Designing an antibody Fv against a DUF1488 family protein

The target is a DUF1488 family protein from Paraburkholderia tropica.

Target sequence: MLISFPADPLPQVNRRVLSFYVLVDSVDIVCEISFEALEDHFGVNTRSGQSVVDAFHAHREEFASLVGHTVSHRLHGRRCQIFSRDIVYARAERHA

Starting antibody Fv: VH: EVQLVESGGGLVQPDGSLRLSCAVSGYTFSSYITINWIRQTPGKGLEWVASVDNRDFTQYNPSVKGRITISRDGSKNTFYLQMNSLRAEDTAVYYCAKDPDDFTQQGFDVWGQGTLVTVSS VL: DIQLTQSPSSLSASVGDRVTITCRASKSLLLHVDLEVNWYQQKPGRAPKLLIYATSILQSGVPSRFSGSGSGTHFTLTISSLQPEDFATYYCQQNFIDPYTFGQGTKVEIK

Structure prediction before any mutation:
């Protein structure tokens, strides 16, 4: 599974959700992760959209790994919604 | 159940200021809540103005940037829209509305009844 | 910004008619990533009421005669059998891309 982040569209924040775009084996998808999950699991300051986007860039490799662990069971159409339990599961596999 | 009540509308002179309030009831602030302000001009469509949540994340429509500030009172279930340098084009009914609790849902699921702001010359 | 254009701007219909309203977005996201829209009903002097979210999901308490569909830049709201209480103005809306935007509205009137 080859995962990359396209140059456009840039990551966006809306509805207290970070949306970021991913190529999974050259297929375009959008991933969504809640601000609550970002705060709880990445320690992200969600008071500004820029701080959320900056945190995405700071954690790019972990987000790529997280997409790799979740896309097989979270993808509906071209949308992949990532929940707190997916982050916990992905991290637990890394440390097992 | 969650209810929203707007207040603070009225008649205001051009270049004046007004603060609208959105009182929220039936909700526990240990959970996330996001309040949006949407305005509607008479006989015209709807325009999203701004949003703020109970962790102070804010978003603004570029059309109102620099004149409008959204905020909340952390000790009360009240959200505010501060409007400055008011102009005729700001005349509208102003609604507050809530995002769904579940991030997988969309839209504005609860609305207040609206408050009229009239900017006259 | 994503502009939403509804058609028609108004229509006249009789009770029992099937009504279809369209909403078109000014652009798509990526080539194959679809925008989603929400639909609201508004009666005079009242706040908008959410009918459908995420293109096709009925809000709790909304009658099953309402349905939504669409993909890409083309979305529809359908009322399968218009009722007297359905005479209102309908708005599509997106809140995926900041700033959030609404269609200009479609007024459904009694014939």

All the structures and binding effects described here are computed predictions rather than measurements.

The first design changes L:Asp34 to Arg in CDR-L1, which should make binding weaker. (H: and L: mark the antibody's heavy and light chains, each numbered sequentially, and target residues have no prefix.) The substitution reverses a charge, but neither version can be placed reliably on the target, so contacts cannot explain the loss. The starting Fv remains the parent sequence, the best so far and the one that receives the next substitution.

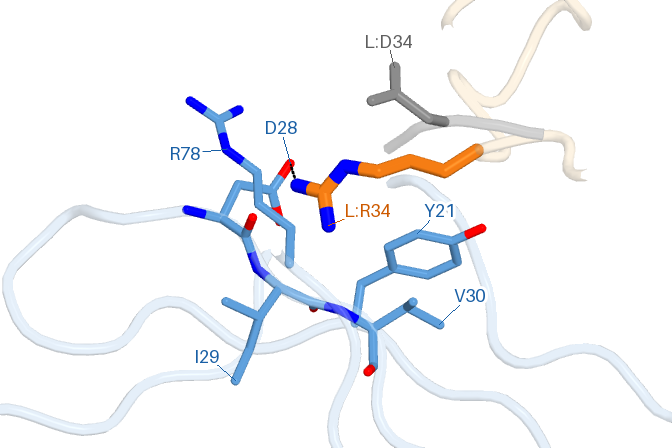
L:Asp34 to Arg near target Tyr21, Asp28 and Arg78, with the old binder laid onto the new pose, the old side chain in gray, the new one in orange and target residues in blue. The close-ups each come from a single predicted structure, whose polar contacts are dashed; the text counts only contacts that most of the models share.

With L:Val33 changed to Arg, one position earlier, predicted engagement of the target wanes. A small hydrophobic side chain becomes long and positive, but the binding geometry is again too uncertain to say why that hurts. Valine stays.

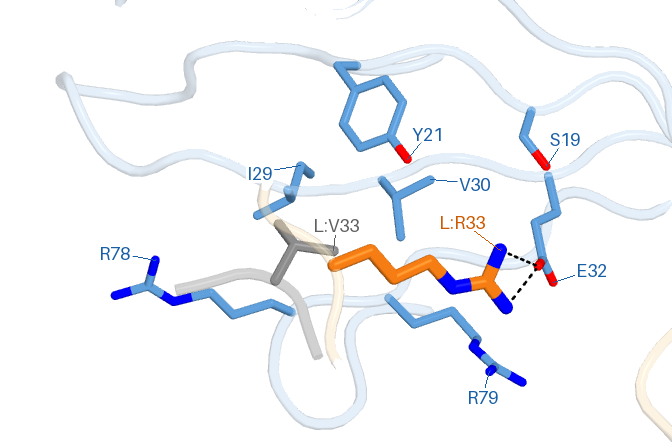
L:Val33 to Arg, with target Tyr21, Val30, Glu32, Arg78 and Arg79.

If the binder changes L:Phe96 to Glu in CDR-L3, its complex is expected to form far more readily. Where the parent sequence has no dependable pose, this design has a defined one. The glutamate forms a salt bridge with target Arg79, and its backbone hydrogen bonds to Asn14. It also lies near the negative Glu32, but the attraction to arginine plausibly outweighs that repulsion. This design becomes the parent sequence.

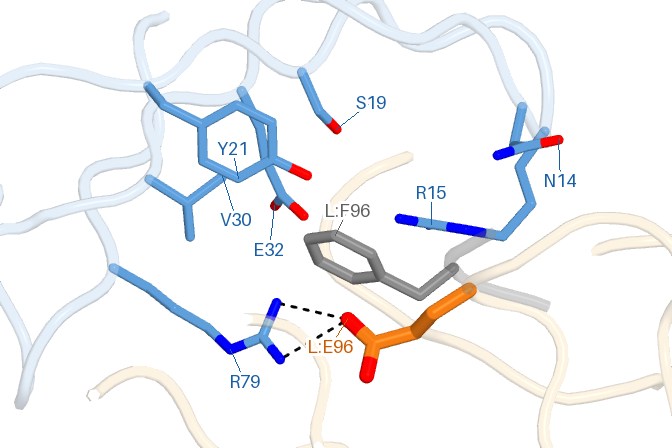
L:Phe96 to Glu, with target Asn14, Glu32 and Arg79.

Changing L:Tyr100 to Phe, also in CDR-L3, should leave binding about the same. Both rings rest against target Asn14, but only tyrosine has the hydroxyl to hydrogen bond with the backbone of Arg15. That bond appears to be dispensable. The parent sequence keeps its tyrosine.

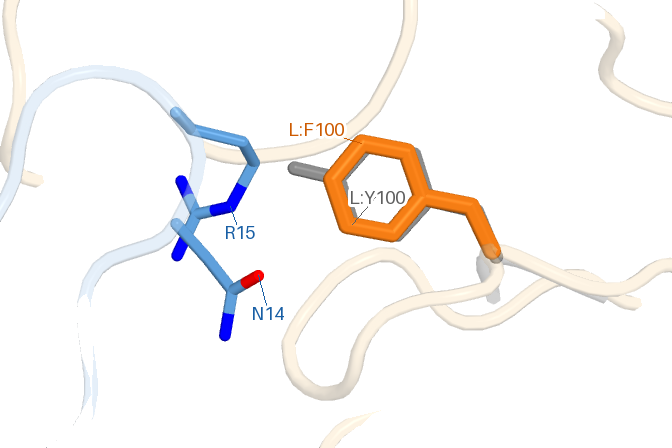
L:Tyr100 to Phe, with target Asn14 and Arg15.

With L:Leu29 changed to Tyr in CDR-L1, modelled engagement is essentially unchanged. Leucine only grazes target Tyr21 and Arg79, whereas tyrosine lies against Arg79, and elsewhere H:Tyr32 comes into contact with target Glu39. The added contact brings no clear benefit, and the substitution is set aside.

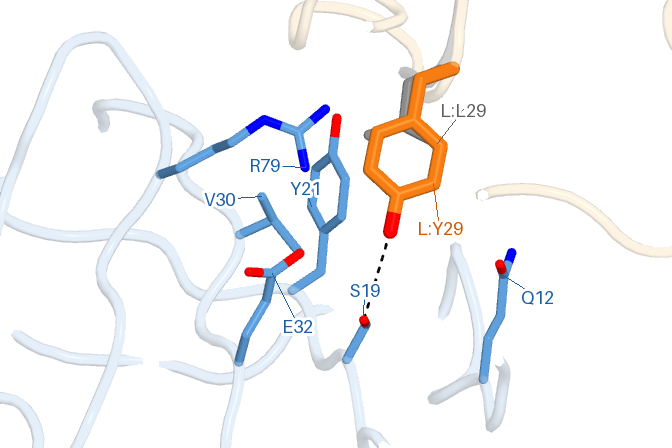
L:Leu29 to Tyr, with target Tyr21, Val30 and Arg79.

If the neighboring L:Leu30 changes to Phe, the complex is predicted to form more readily. Leucine sits against target Pro9 and Tyr21, and phenylalanine keeps both while reaching Pro6 and Asp28. The adjoining loop joins in, with L:Leu31 touching Asp28 and L:His32 making a backbone hydrogen bond to it. A broad aromatic face probably suits this patch of proline and tyrosine rings. The substitution is carried forward.

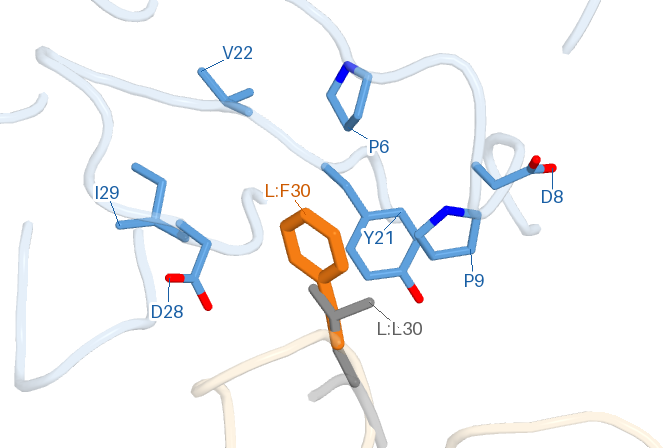
L:Leu30 to Phe, with target Pro6, Pro9, Tyr21 and Asp28.

Changing that new L:Phe30 to Gln should make binding much weaker. Of the ring's partners, glutamine retains only target Pro9. L:His32 lets go of Asp28, and even the heavy chain loses the salt bridge from H:Asp56 to target Arg47. Taken together, leucine, phenylalanine and glutamine suggest that this position needs a hydrophobic side chain, preferably a ring. Phenylalanine stays.

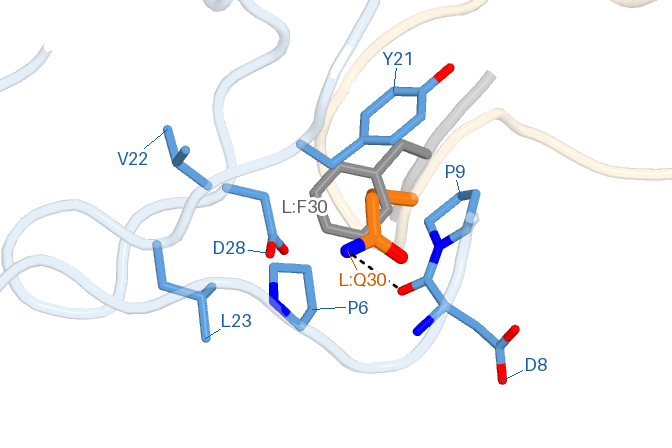
L:Phe30 to Gln, with target Pro6, Pro9, Tyr21 and Asp28.

With L:Tyr100 changed to His, predicted engagement holds roughly steady. Histidine gives up tyrosine's packing against target Asn14 and its bond to the Arg15 backbone, and hydrogen bonds to Asn14 instead. Since tyrosine, phenylalanine and histidine all serve, the position seems tolerant of different rings. The parent sequence is unchanged.

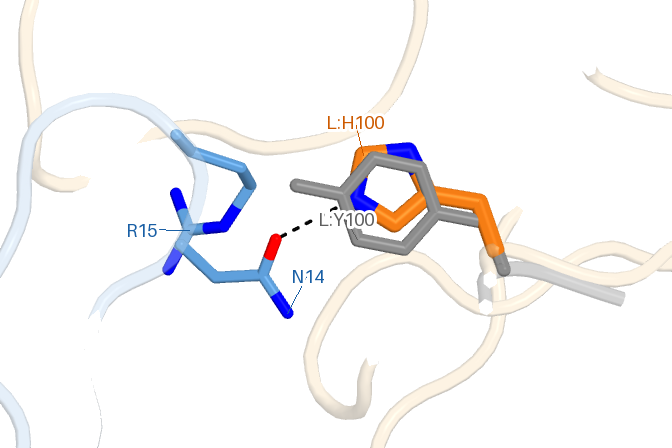
L:Tyr100 to His, with target Asn14 and Arg15.

If the binder changes L:Asp34 to Trp, its complex is expected to form far less readily. The backbone hydrogen bond to target Arg79 survives, and the indole adds contact with Asp28 and Ile29. Elsewhere, however, H:Asp56 loses its salt bridge with Arg47, H:Gln105 its backbone hydrogen bond to Arg15, and L:Phe30 its contact with Pro6. Fitting the bulky ring may shift the whole Fv. Both arginine and tryptophan add size and remove a negative charge here, so either property could matter. Aspartate is retained.

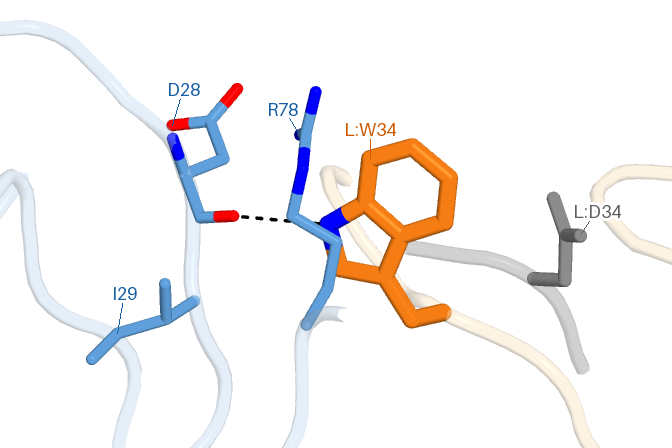
L:Asp34 to Trp, with target Asp28, Ile29 and Arg78.

Changing H:Thr104 to Tyr in CDR-H3 should make little difference to binding. Threonine touches target Gln81 and Phe83. Tyrosine also reaches Val17, Glu32 and Ile33, and hydrogen bonds to the backbones of Glu32, Ser34 and Ile82. But the adjacent H:Phe103 loses Val17 and Phe83, and the salt bridge between H:Asp56 and Arg47 breaks. The two rings seem to compete for one surface, so that gains and losses cancel. The substitution is not kept.

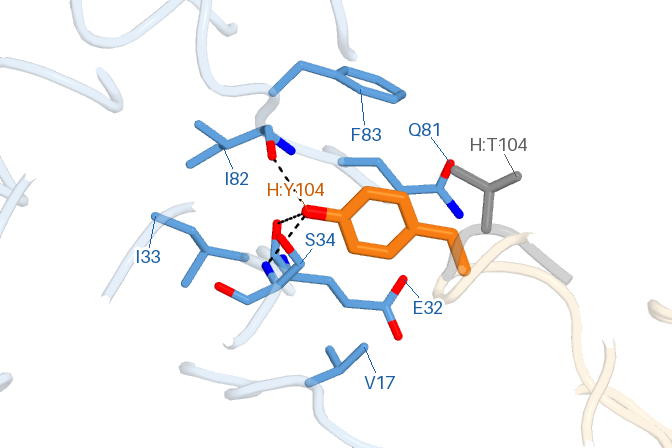
H:Thr104 to Tyr, with target Val17, Glu32, Ser34, Gln81 and Phe83.

With H:Arg55 changed to Leu in CDR-H2, modelled engagement falls sharply. In the parent sequence this arginine makes a backbone hydrogen bond to target Arg47, while the leucine design has no reliable placement at all. A backbone bond alone does not explain such dependence on the side chain, though losing a positive charge near target Glu39 may contribute. Arginine stays.

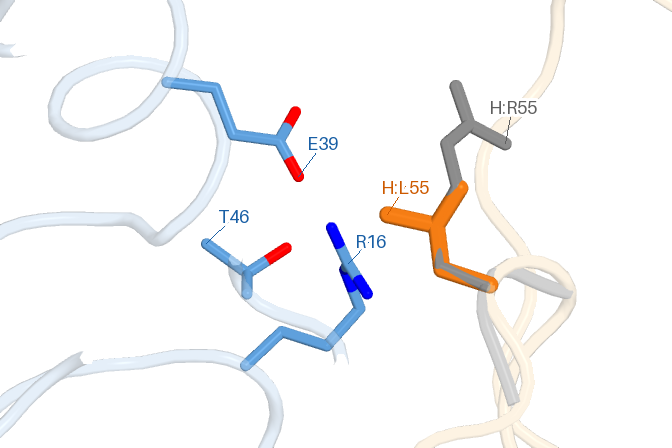
H:Arg55 to Leu, with the variant laid onto the earlier design's pose beside target Arg16, Glu39 and Thr46.

If L:Ile97 changes to Leu in CDR-L3, the complex is predicted to form about as readily. Isoleucine just brushes target Gln12 and Asn14, and leucine does the same while skimming Tyr21. With so little contact, the choice between these isomers probably counts for little. The parent sequence stands.

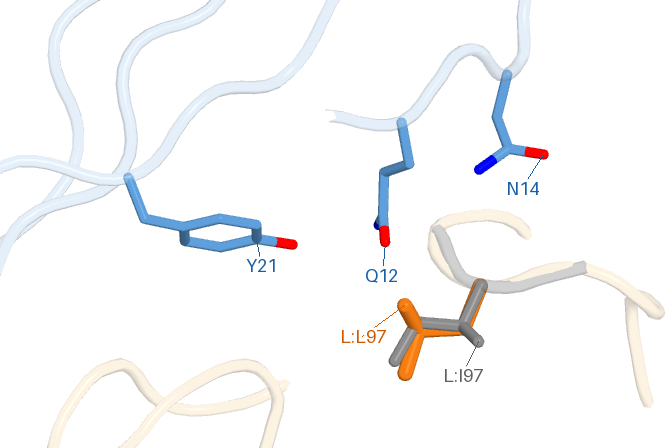
L:Ile97 to Leu, with target Gln12, Asn14 and Tyr21.

Changing L:Leu31 to Pro in CDR-L1 should make binding tighter. Leucine leans on target Asp28, whereas proline settles against Pro9 and Tyr21. Its neighbor L:Phe30 trades Pro6 and Asp28 for Gln12 and Ser19, L:His32 loses its backbone hydrogen bond to Asp28, and H:Gln106 gains contact with Arg15. Proline restricts the backbone, so it may hold the loop in a better-fitting shape while adding its own ring to the hydrophobic patch. This design becomes the parent sequence.

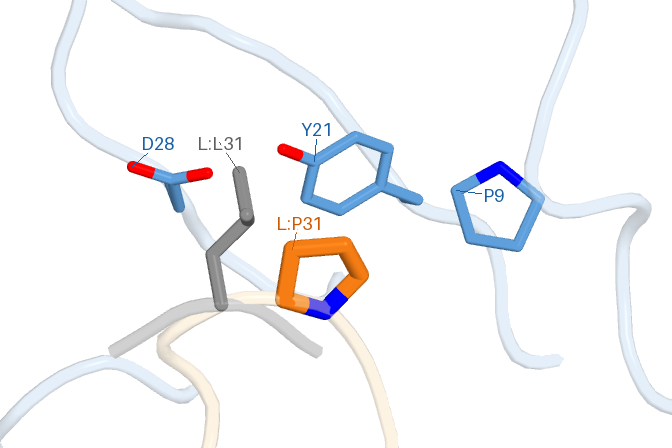
L:Leu31 to Pro, with target Pro9, Tyr21 and Asp28.

With H:Gln106 changed to Trp in CDR-H3, predicted engagement weakens. Tryptophan keeps glutamine's contact with target Arg15 and extends to Arg79. Meanwhile, H:Arg55 loses the salt bridge it makes with Glu39 in the current parent sequence, H:Gln105 loses its backbone hydrogen bond to Arg15, and L:Phe30 parts from Phe20. As at L:Asp34, the indole seems to gain local contact by disturbing interactions elsewhere. Glutamine is retained.

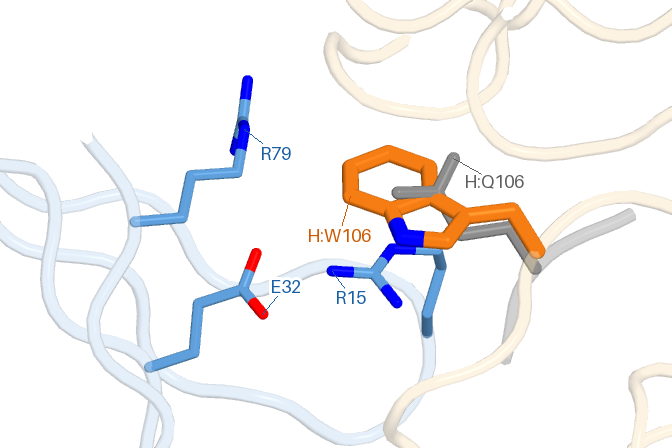
H:Gln106 to Trp, with target Arg15, Glu32 and Arg79.

If H:Phe57 changes to Met in CDR-H2, the complex is expected to form about as readily as before. Phenylalanine covers target Val13, Phe35, Ser48 and Gly49, while methionine meets Phe35 and Arg47. H:Arg55 picks up a backbone hydrogen bond to Arg47, and L:Phe30 loses touch with Phe20. A flexible hydrophobic side chain can apparently stand in for the ring, but it offers no advantage and is not carried forward.

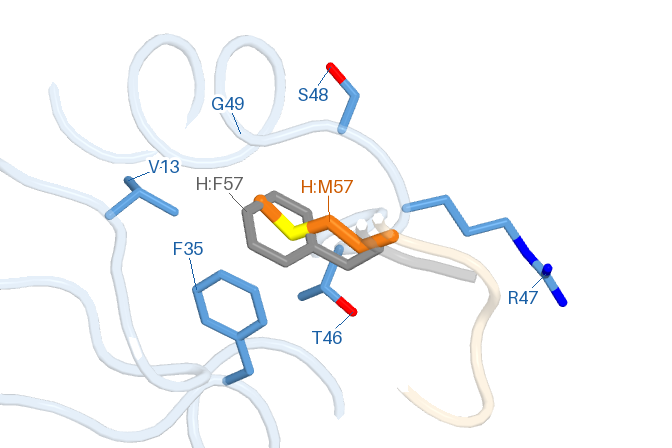
H:Phe57 to Met, with target Val13, Phe35, Arg47, Ser48 and Gly49.

The best design overall combines L:Phe96 to Glu, L:Leu30 to Phe and L:Leu31 to Pro. It is predicted to bind far better than the starting Fv, and its interface is modelled with confidence.

Final sequence: VH: EVQLVESGGGLVQPDGSLRLSCAVSGYTFSSYITINWIRQTPGKGLEWVASVDNRDFTQYNPSVKGRITISRDGSKNTFYLQMNSLRAEDTAVYYCAKDPDDFTQQGFDVWGQGTLVTVSS VL: DIQLTQSPSSLSASVGDRVTITCRASKSLFPHVDLEVNWYQQKPGRAPKLLIYATSILQSGVPSRFSGSGSGTHFTLTISSLQPEDFATYYCQQNEIDPYTFGQGTKVEIK

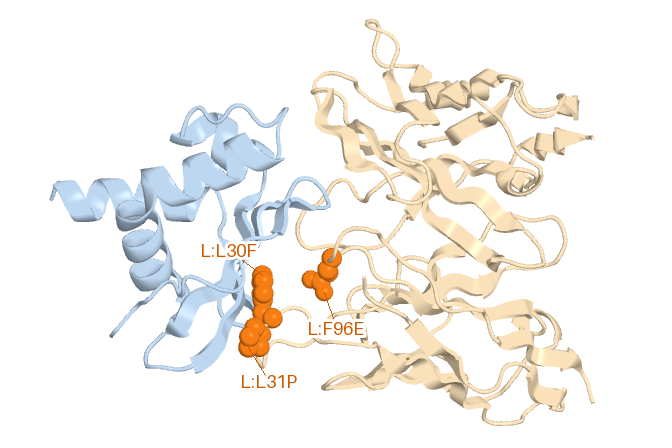
The whole final complex, with the target in pale blue, the binder in pale orange and the side chains that differ from the start as orange spheres.

Against this target, the predictions favor acidic side chains facing its arginines. The clearest case is L:Glu96, which pairs with Arg79. The final model also pairs L:Glu36 with Arg79, H:Asp53 with Arg16 and H:Asp56 with Arg47, although no substitution tests these directly. Opposite the target's acidic Glu39, H:Arg55 is strongly preferred to leucine.

The predictions also favor hydrophobic rings on the target's Pro9 and Tyr21 patch, supplied by L:Phe30 and L:Pro31. On the heavy chain, H:Phe103 covers Val17 and Phe83, and H:Phe57 meets Phe35, where methionine does about as well. Backbone hydrogen bonds from both CDR3 loops to target Asn14 and Arg15 tie the interface together, while L:Tyr100 accepts other rings and L:Ile97 accepts leucine.

The substitutions to avoid, on these predictions, are arginine at L:Val33 or L:Asp34, polar glutamine at L:Phe30, and bulky tryptophan at L:Asp34 or H:Gln106. Extra contact from a larger side chain is not favored when it costs the salt bridges and hydrogen bonds that hold the rest of the interface.